# Fitting a nanobody to a DUF732 protein

The starting design is a 125-residue nanobody with no well-defined position on its target, a DUF732 domain-containing protein from Mycolicibacterium rhodesiae. All structures and binding changes described here are predictions of a computational model, not experimental observations.

Target sequence: MVALVAVTAAGTAHADVDPTSYYDDLRSWGDFQVDASNENYFLSLASIVCNMENAGISGSDIGDYIARRESLTNRQGSRIQLSASIYICTQLHPNLLAPGH

Starting design: QVQLVESGGGSVQAGGSLRLSCAASGSIDYLGTMGWFRQAPGKEREGVAALNLSDGSTYYANSVKGRFTVSLDNAKNTVYLQMNSLKPEDTALYYCAADFGPAPRPIRESQFLYWGQGTQVTVSA

Predicted structure:
Amino acid sequence: MVALVAVTAAGTAHADVDPTSYYDDLRSWGDFQVDASNENYFLSLASIVCNMENAGISGSDIGDYIARRESLTNRQGSRIQLSASIYICTQLHPNLLAPGH
Amino acid sequence: QVQLVESGGGSVQAGGSLRLSCAASGSIDYLGTMGWFRQAPGKEREGVAALNLSDGSTYYANSVKGRFTVSLDNAKNTVYLQMNSLKPEDTALYYCAADFGPAPRPIRESQFLYWGQGTQVTVSA
Repeated sequence: MVALVAVTAAGTAHADVDPTSYYDDLRSWGDFQVDASNENYFLSLASIVCNMENAGISGSDIGDYIARRESLTNRQGSRIQLSASIYICTQLHPNLLAPGH
Repeated sequence: QVQLVESGGGSVQAGGSLRLSCAASGSIDYLGTMGWFRQAPGKEREGVAALNLSDGSTYYANSVKGRFTVSLDNAKNTVYLQMNSLKPEDTALYYCAADFGPAPRPIRESQFLYWGQGTQVTVSA
């Protein structure tokens, strides 16, 4: 019941999440072209990463899943997992898992 | 780990109704989507309906719009598929599926991490 939905709305519902470093890190590897036309796509992948982290899934399993889900290379999946974990998930506070949310 | 258990399948005559249930357990607090797929003999598995668990938005395949409704009982961690006005072409093995992300449209099998065992729905003419 933690509203990590907020990660998919990170540019809107959680105004204090700044994805700039995440996008820059993705660009730095040369594996991705991140621009205004696809920023929302990459942010949605970050939300998957953060939700899976909160569910206790290992980083390597998350990366493998992203790669399979999005038909990306394993390197690309790992890159998204790591960049999102460092630059998006660290900005999110665990929501209080309020019973009854 | 997430476990999904479907129930509610069975045989019904055309025009009838069934309600499928999918009970979710395990590490479910951060699931983003739950949905339903079906597979008829000799056909590819196709997306039927999905529910975004964060905002309540829904997706339906065109072949079931107006007849099927997906809903959530959050207290029971259970997603339902109400199937009305059933037709013989709805005969299939129905699977519940779940994922941590939002469901794109149309929903695709590869975008779901967890799957139930399936429940059979048979609609006779």

Residues are numbered sequentially along each chain, not by an antibody convention. Every mutation is in the binder, whose recognition loops are CDR1, CDR2 and CDR3. Each mutant is built from, and compared with, the best design so far, called the incumbent.

## D99→I

An acidic CDR3 residue, with no reliably assigned contacts, becomes a branched hydrocarbon. Owing to D99→I, the complex is predicted to weaken. The mutant also lacks a settled pose, so contacts cannot explain the loss, and the starting design remains the incumbent.

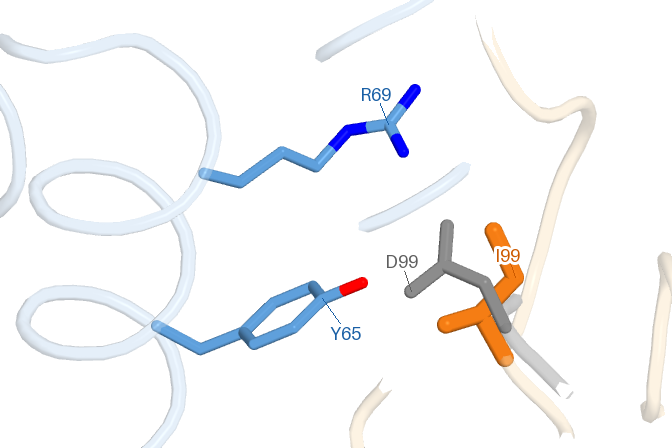
D99→I near target Y65 and R69, with the old side chain in gray, the new one in orange and target residues in blue. Here and below, any dashes link polar atoms that lie close in one sampled model; the discussion ignores those that don't recur across predictions.

## D99→I + F100→H + Y114→F

The same isoleucine is joined by a smaller, more polar ring at 100 and the removal of a hydroxyl at 114. None of the original CDR3 residues has a known partner. The variant is predicted to be affinity-lowering. Its placement is uncertain, and because D99→I is unfavorable alone, its companions cannot be judged.

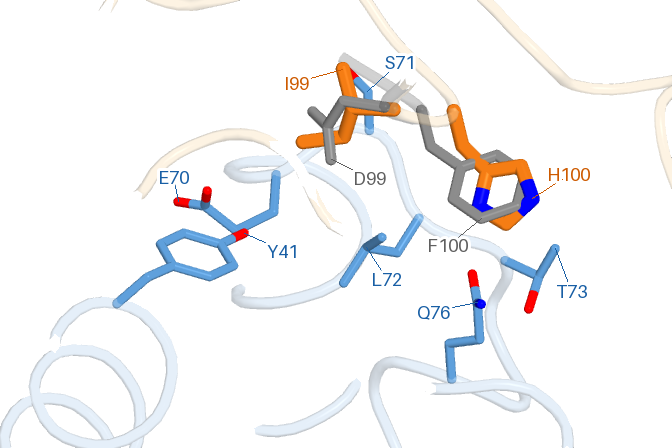
F100→H and D99→I, with the old binder laid onto the new pose, near target Y41, E70, S71 and L72.

## D99→T + F100→L

Threonine removes the charge at 99, while leucine keeps 100 hydrophobic but gives up the ring. The original contacts are again undefined. With D99→T + F100→L applied, binding is expected to be reduced. No dependable pose emerges to show which mutation is responsible.

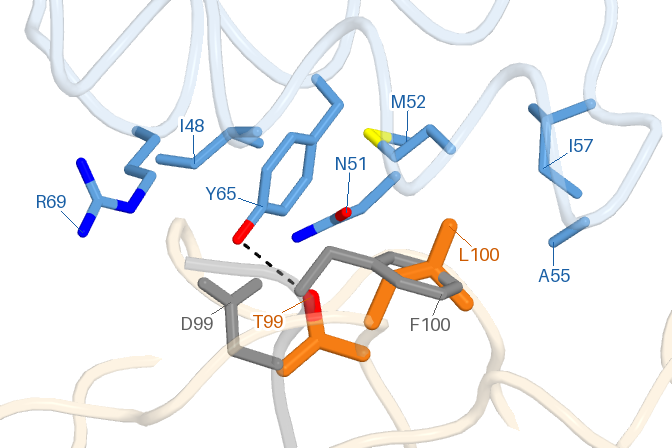
F100→L and D99→T near target N51, M52, I57, Y65 and R69.

## F100→S

The binder's F100, still without assigned partners, trades its phenyl ring for a small hydroxyl group. If F100→S is introduced, the model predicts that binding will weaken. The interface stays unresolved, but this isolated change suggests that bulk or nonpolar surface is useful here.

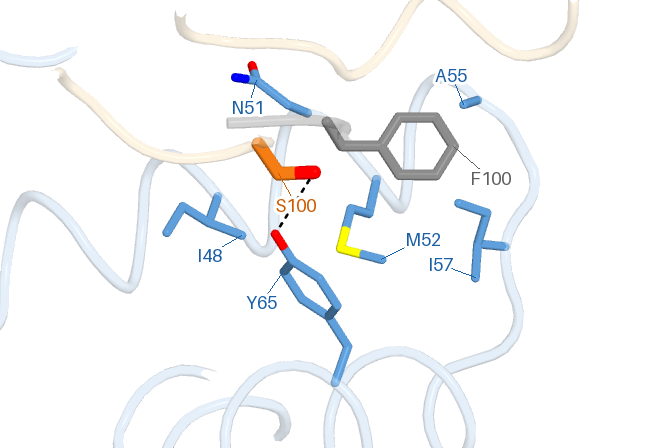
F100→S among target I48, N51, M52, A55, I57 and Y65.

## Y30→I

In CDR1, a tyrosine of uncertain contacts becomes aliphatic. The Y30→I variant's affinity is estimated to be lower than that of the incumbent. There is no trustworthy pose to interpret, although hydrophobicity alone seems a poor substitute for the phenol ring.

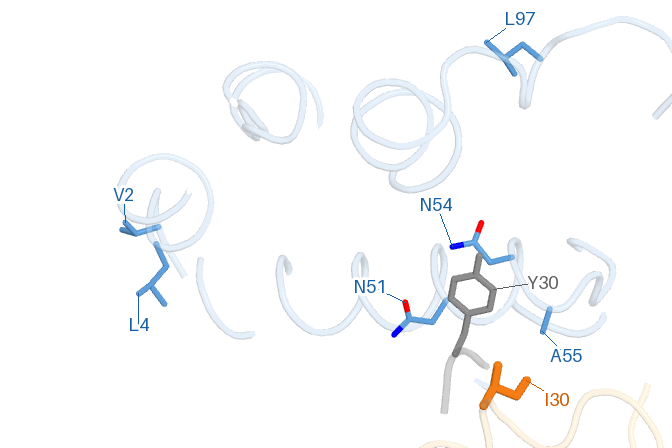
Y30→I near target V2, L4, N51, N54 and A55.

## D29→I + Q111→Y

CDR1 loses a negative charge and CDR3 gains an aromatic ring, at positions with no established partners. The model estimates that D29→I + Q111→Y diminishes binding. The nanobody remains poorly located, and the effects of the two mutations cannot be separated.

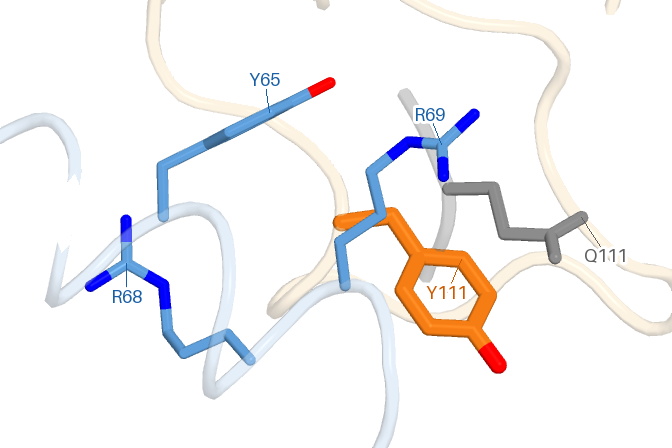
Q111→Y beside target Y65, R68 and R69.

## F100→R

A long, positively charged side chain replaces the binder's F100, whose surroundings are undetermined. Owing to F100→R, the modelled complex weakens. No reliable contacts appear. Since serine and arginine both fare poorly, nonpolar or aromatic character probably matters more than size alone.

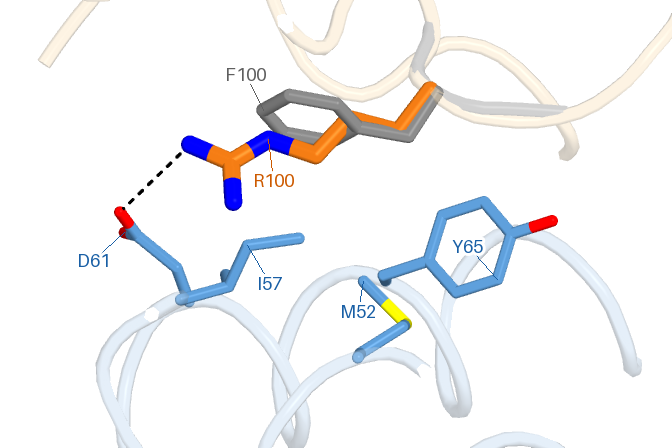
F100→R, with the old binder laid onto the new pose, near target M52, I57, D61 and Y65.

## D29→N + G101→S + S110→P

This mutant neutralizes D29 in CDR1 and restricts the CDR3 backbone by removing a glycine and adding a proline. None of the replaced residues has defined contacts. The variant is classed by the model as affinity-lowering. Its pose is too uncertain to supply a reason, and the starting design is retained.

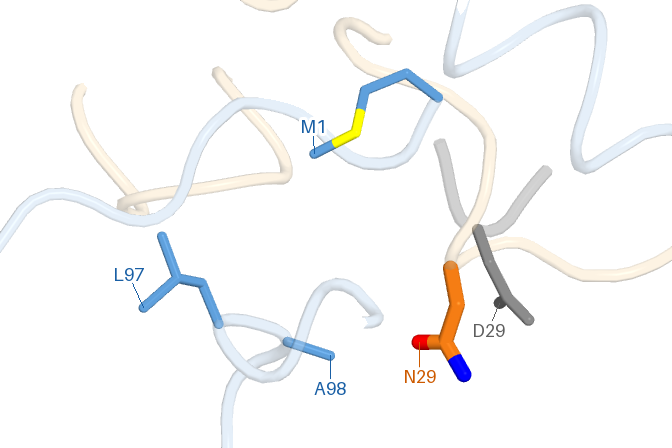
D29→N near target M1, L97 and A98.

## D29→I + L113→Y

Isoleucine at 29 is now paired with a tyrosine in place of a CDR3 leucine. Neither original residue has a known partner. With D29→I + L113→Y applied, binding is predicted to be greatly enhanced, and this mutant becomes the incumbent.

The nanobody now takes up a defined position. Its Y113 lies against target M52, I57 and Y65 and forms a backbone hydrogen bond with that Y65, whereas its I29 only grazes target V5. A broad aromatic ring plausibly covers this mostly nonpolar patch better than leucine does. The contacts, and the earlier loss with D29→I + Q111→Y, point toward the new tyrosine, but neither mutation is tested alone.

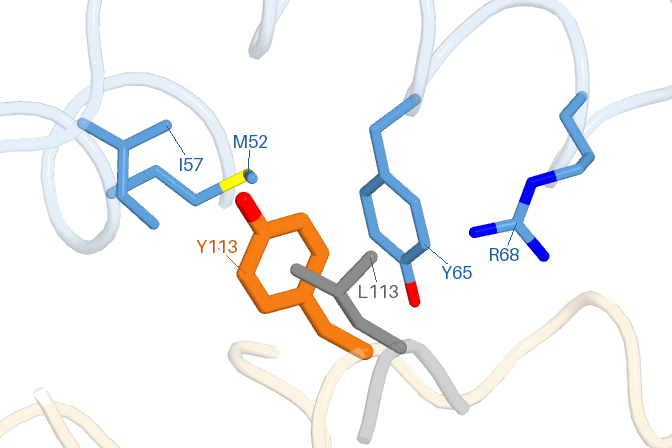
L113→Y with target M52, I57, Y65 and R68.

## G56→A

The binder's G56, in CDR2, makes no lasting contact with the target and here gains a methyl group. If G56→A is introduced, binding is expected to stay about the same. The alanine likewise finds no steady partner, which probably explains the indifference. Binder I29 picks up packing against target A3 without evident benefit, and the mutation is not carried forward.

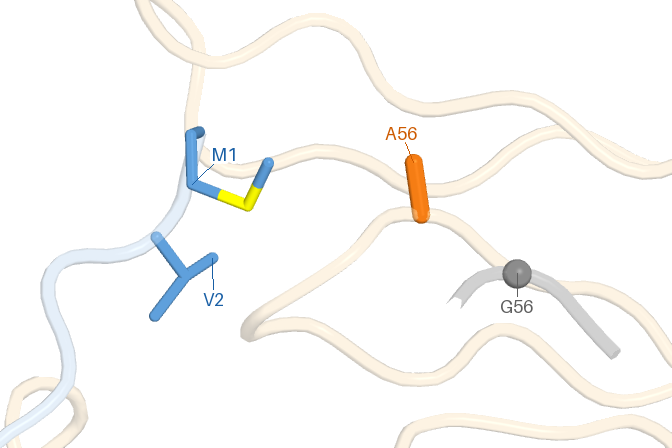
Binder G56→A, shown with target M1 and V2.

## S54→G + F100→V

Binder S54, in CDR2, has no persistent contact. F100, by contrast, rests against target N51, M52, A55 and I57, with a backbone hydrogen bond to N51. The variant's affinity is estimated to be far lower than that of the incumbent.

The defined pose disappears. Valine is probably too short to cover the surface that phenylalanine spans, although added flexibility from the glycine may contribute.

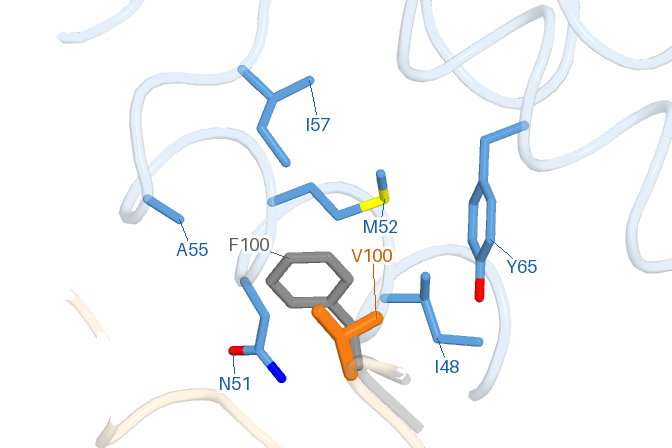
F100→V among target I48, N51, M52, A55, I57 and Y65.

## Y30→R + D99→V + Y113→N

In the incumbent, Y30 lies against target N51, N54 and A55. Binder D99 forms a salt bridge with target R69, and both touches and hydrogen-bonds to target Y65. Binder Y113 covers target M52, I57 and Y65. The model estimates that the triple mutation sharply diminishes binding.

The mutant cannot be placed reliably. Removing both rings and the ion pair probably strips away too much of the interface, but the cost of each is unknown.

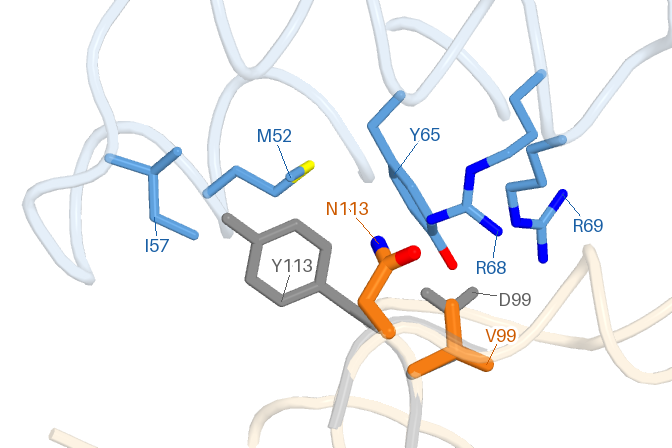
Y113→N and D99→V, with the mutant laid onto the earlier design's pose, near target M52, I57, Y65 and R69.

## I29→R + F100→P

Arginine replaces the isoleucine that brushes target V5, and proline replaces the ring spanning target N51, M52, A55 and I57. Owing to I29→R + F100→P, the complex is predicted to weaken greatly.

Binder R29 finds no stable partner. P100 keeps the backbone hydrogen bond to target N51 but packs only against M52. The nanobody shifts, its Q1 gaining a backbone-to-backbone hydrogen bond with target A55 while its S110 loses a backbone hydrogen bond to target R68. Reduced packing at 100 is a likely cause, though the arginine and proline's rigidity may also matter.

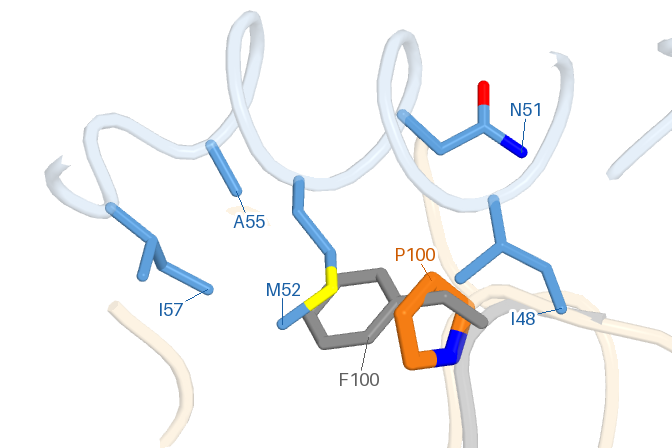
F100→P near target I48, N51, M52, A55 and I57.

## Y30→T

Threonine keeps a hydroxyl but removes the CDR1 ring that meets target N51, N54 and A55. Variant Y30→T is predicted to be affinity-lowering. The threonine still reaches target N54 and A55 but no longer N51. The pose moves, and binder S110 again loses its bond to target R68. As with isoleucine here, a short branched side chain seems to lack the reach and flat face of tyrosine.

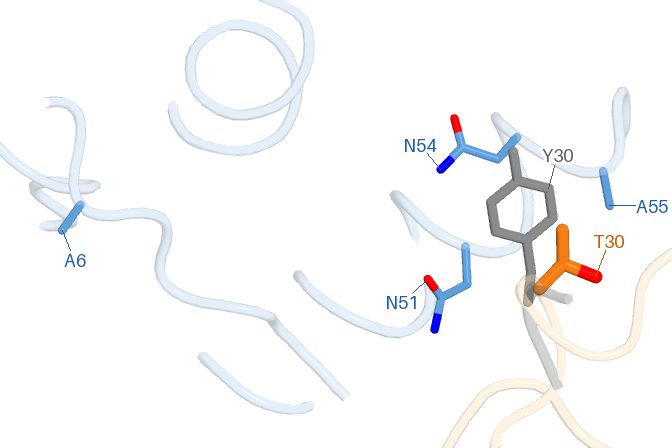
Y30→T beside target A6, N51, N54 and A55.

## G32→Q

A CDR1 glycine with no sustained target contact acquires a long, neutral, polar side chain. With G32→Q applied, predicted binding is enhanced, and the mutant becomes the incumbent. The glutamine lightly touches target T8 and N51. Such marginal contacts do not fully explain the gain; the side chain may fill a little space at the rim, or replacing glycine may steady the loop.

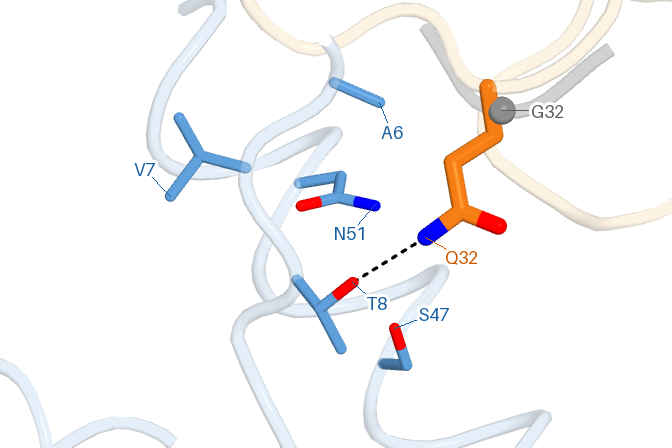
G32→Q near target A6, V7, T8, S47 and N51.

## Y30→T + D99→L

Threonine again replaces the tyrosine lying on target N51, N54 and A55, while leucine replaces the aspartate that engages target Y65 and R69. If both are introduced, the model predicts that binding will weaken severely.

Binder T30 retains only target N54 and A55, and L99 merely skims Y65 and R69. Binder F100 and F112 lose their backbone hydrogen bonds to target N51 and Y65, respectively, and binder Q111 no longer rests on target R69. New packing of binder I28 on target M1, and of binder S110 on target R68, does not compensate.

The loss exceeds that of Y30→T alone in the previous incumbent, suggesting a separate cost for D99→L. Leucine resembles aspartate in shape, but its side chain can form neither the salt bridge nor the hydrogen bond.

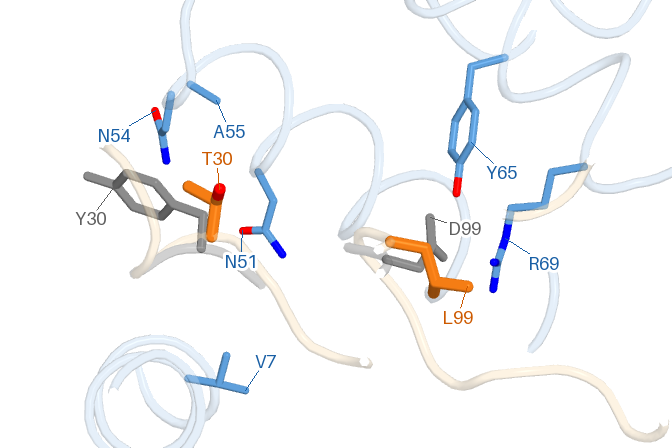
Y30→T and D99→L with target N51, N54, A55, Y65 and R69.

## P102→E + S110→R + Q111→Y

These CDR3 residues make backbone hydrogen bonds: P102 to target R69, S110 to target R68, and Q111 to target Y65. The glutamine also leans on target R69. The variant's affinity is estimated to be higher than that of the incumbent, and all three mutations are kept.

Binder E102 and Y111 preserve their predecessors' contacts, with no salt bridge evident for the glutamate. R110 exchanges the bond to target R68 for hydrogen bonds to target S71 and the backbone of R69. Arginine's length and hydrogen-bond donors may account for the gain, and tyrosine may offer target R69 a broader face, but no mutation is isolated. Q111→Y also appears in an earlier, unfavorable pair, a reminder that a combination's outcome need not apply to each member.

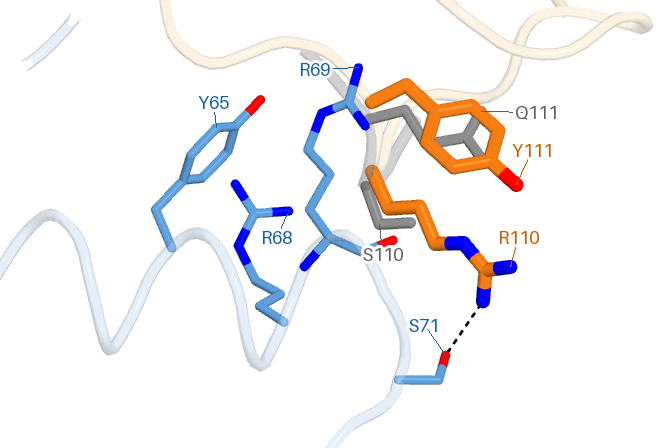
S110→R and Q111→Y beside target Y65, R68, R69 and S71.

## D29→I + G32→Q + P102→E + S110→R + Q111→Y + L113→Y

The best design overall carries these six mutations. It is predicted to bind far better than the starting design, and its interface is modelled with confidence.

Final design: QVQLVESGGGSVQAGGSLRLSCAASGSIIYLQTMGWFRQAPGKEREGVAALNLSDGSTYYANSVKGRFTVSLDNAKNTVYLQMNSLKPEDTALYYCAADFGEAPRPIRERYFYYWGQGTQVTVSA

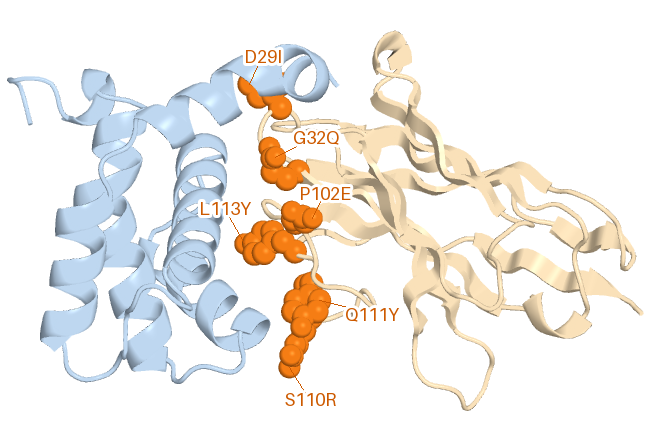
The whole final complex, with the target in pale blue, the binder in pale orange and the side chains that differ from the start as orange spheres.

## What this target wants from a binder

The predictions favor aromatic side chains over the target's helical surface and the adjoining loop. Binder F100 and Y113 share target M52 and I57, while binder Y30 covers target N51, N54 and A55. Alongside them, the model favors aspartate at binder position 99, paired with target Y65 and R69.

Further along CDR3, binder residues 111 to 113 make backbone hydrogen bonds with target Y65, so the loop's shape is probably worth preserving. Binder E102, R110 and Y111 are favored as a group, I29 together with Y113, and Q32 on its own. Binder L53 and framework N74 also meet target L4 and M1, respectively, though their importance is untested.

The predictions argue against small, polar or charged replacements for the binder's F100, short branched residues at 30, and uncharged residues at 99. They favor keeping the aromatic rings and the salt bridge intact while adding polar reach at the edges of the interface.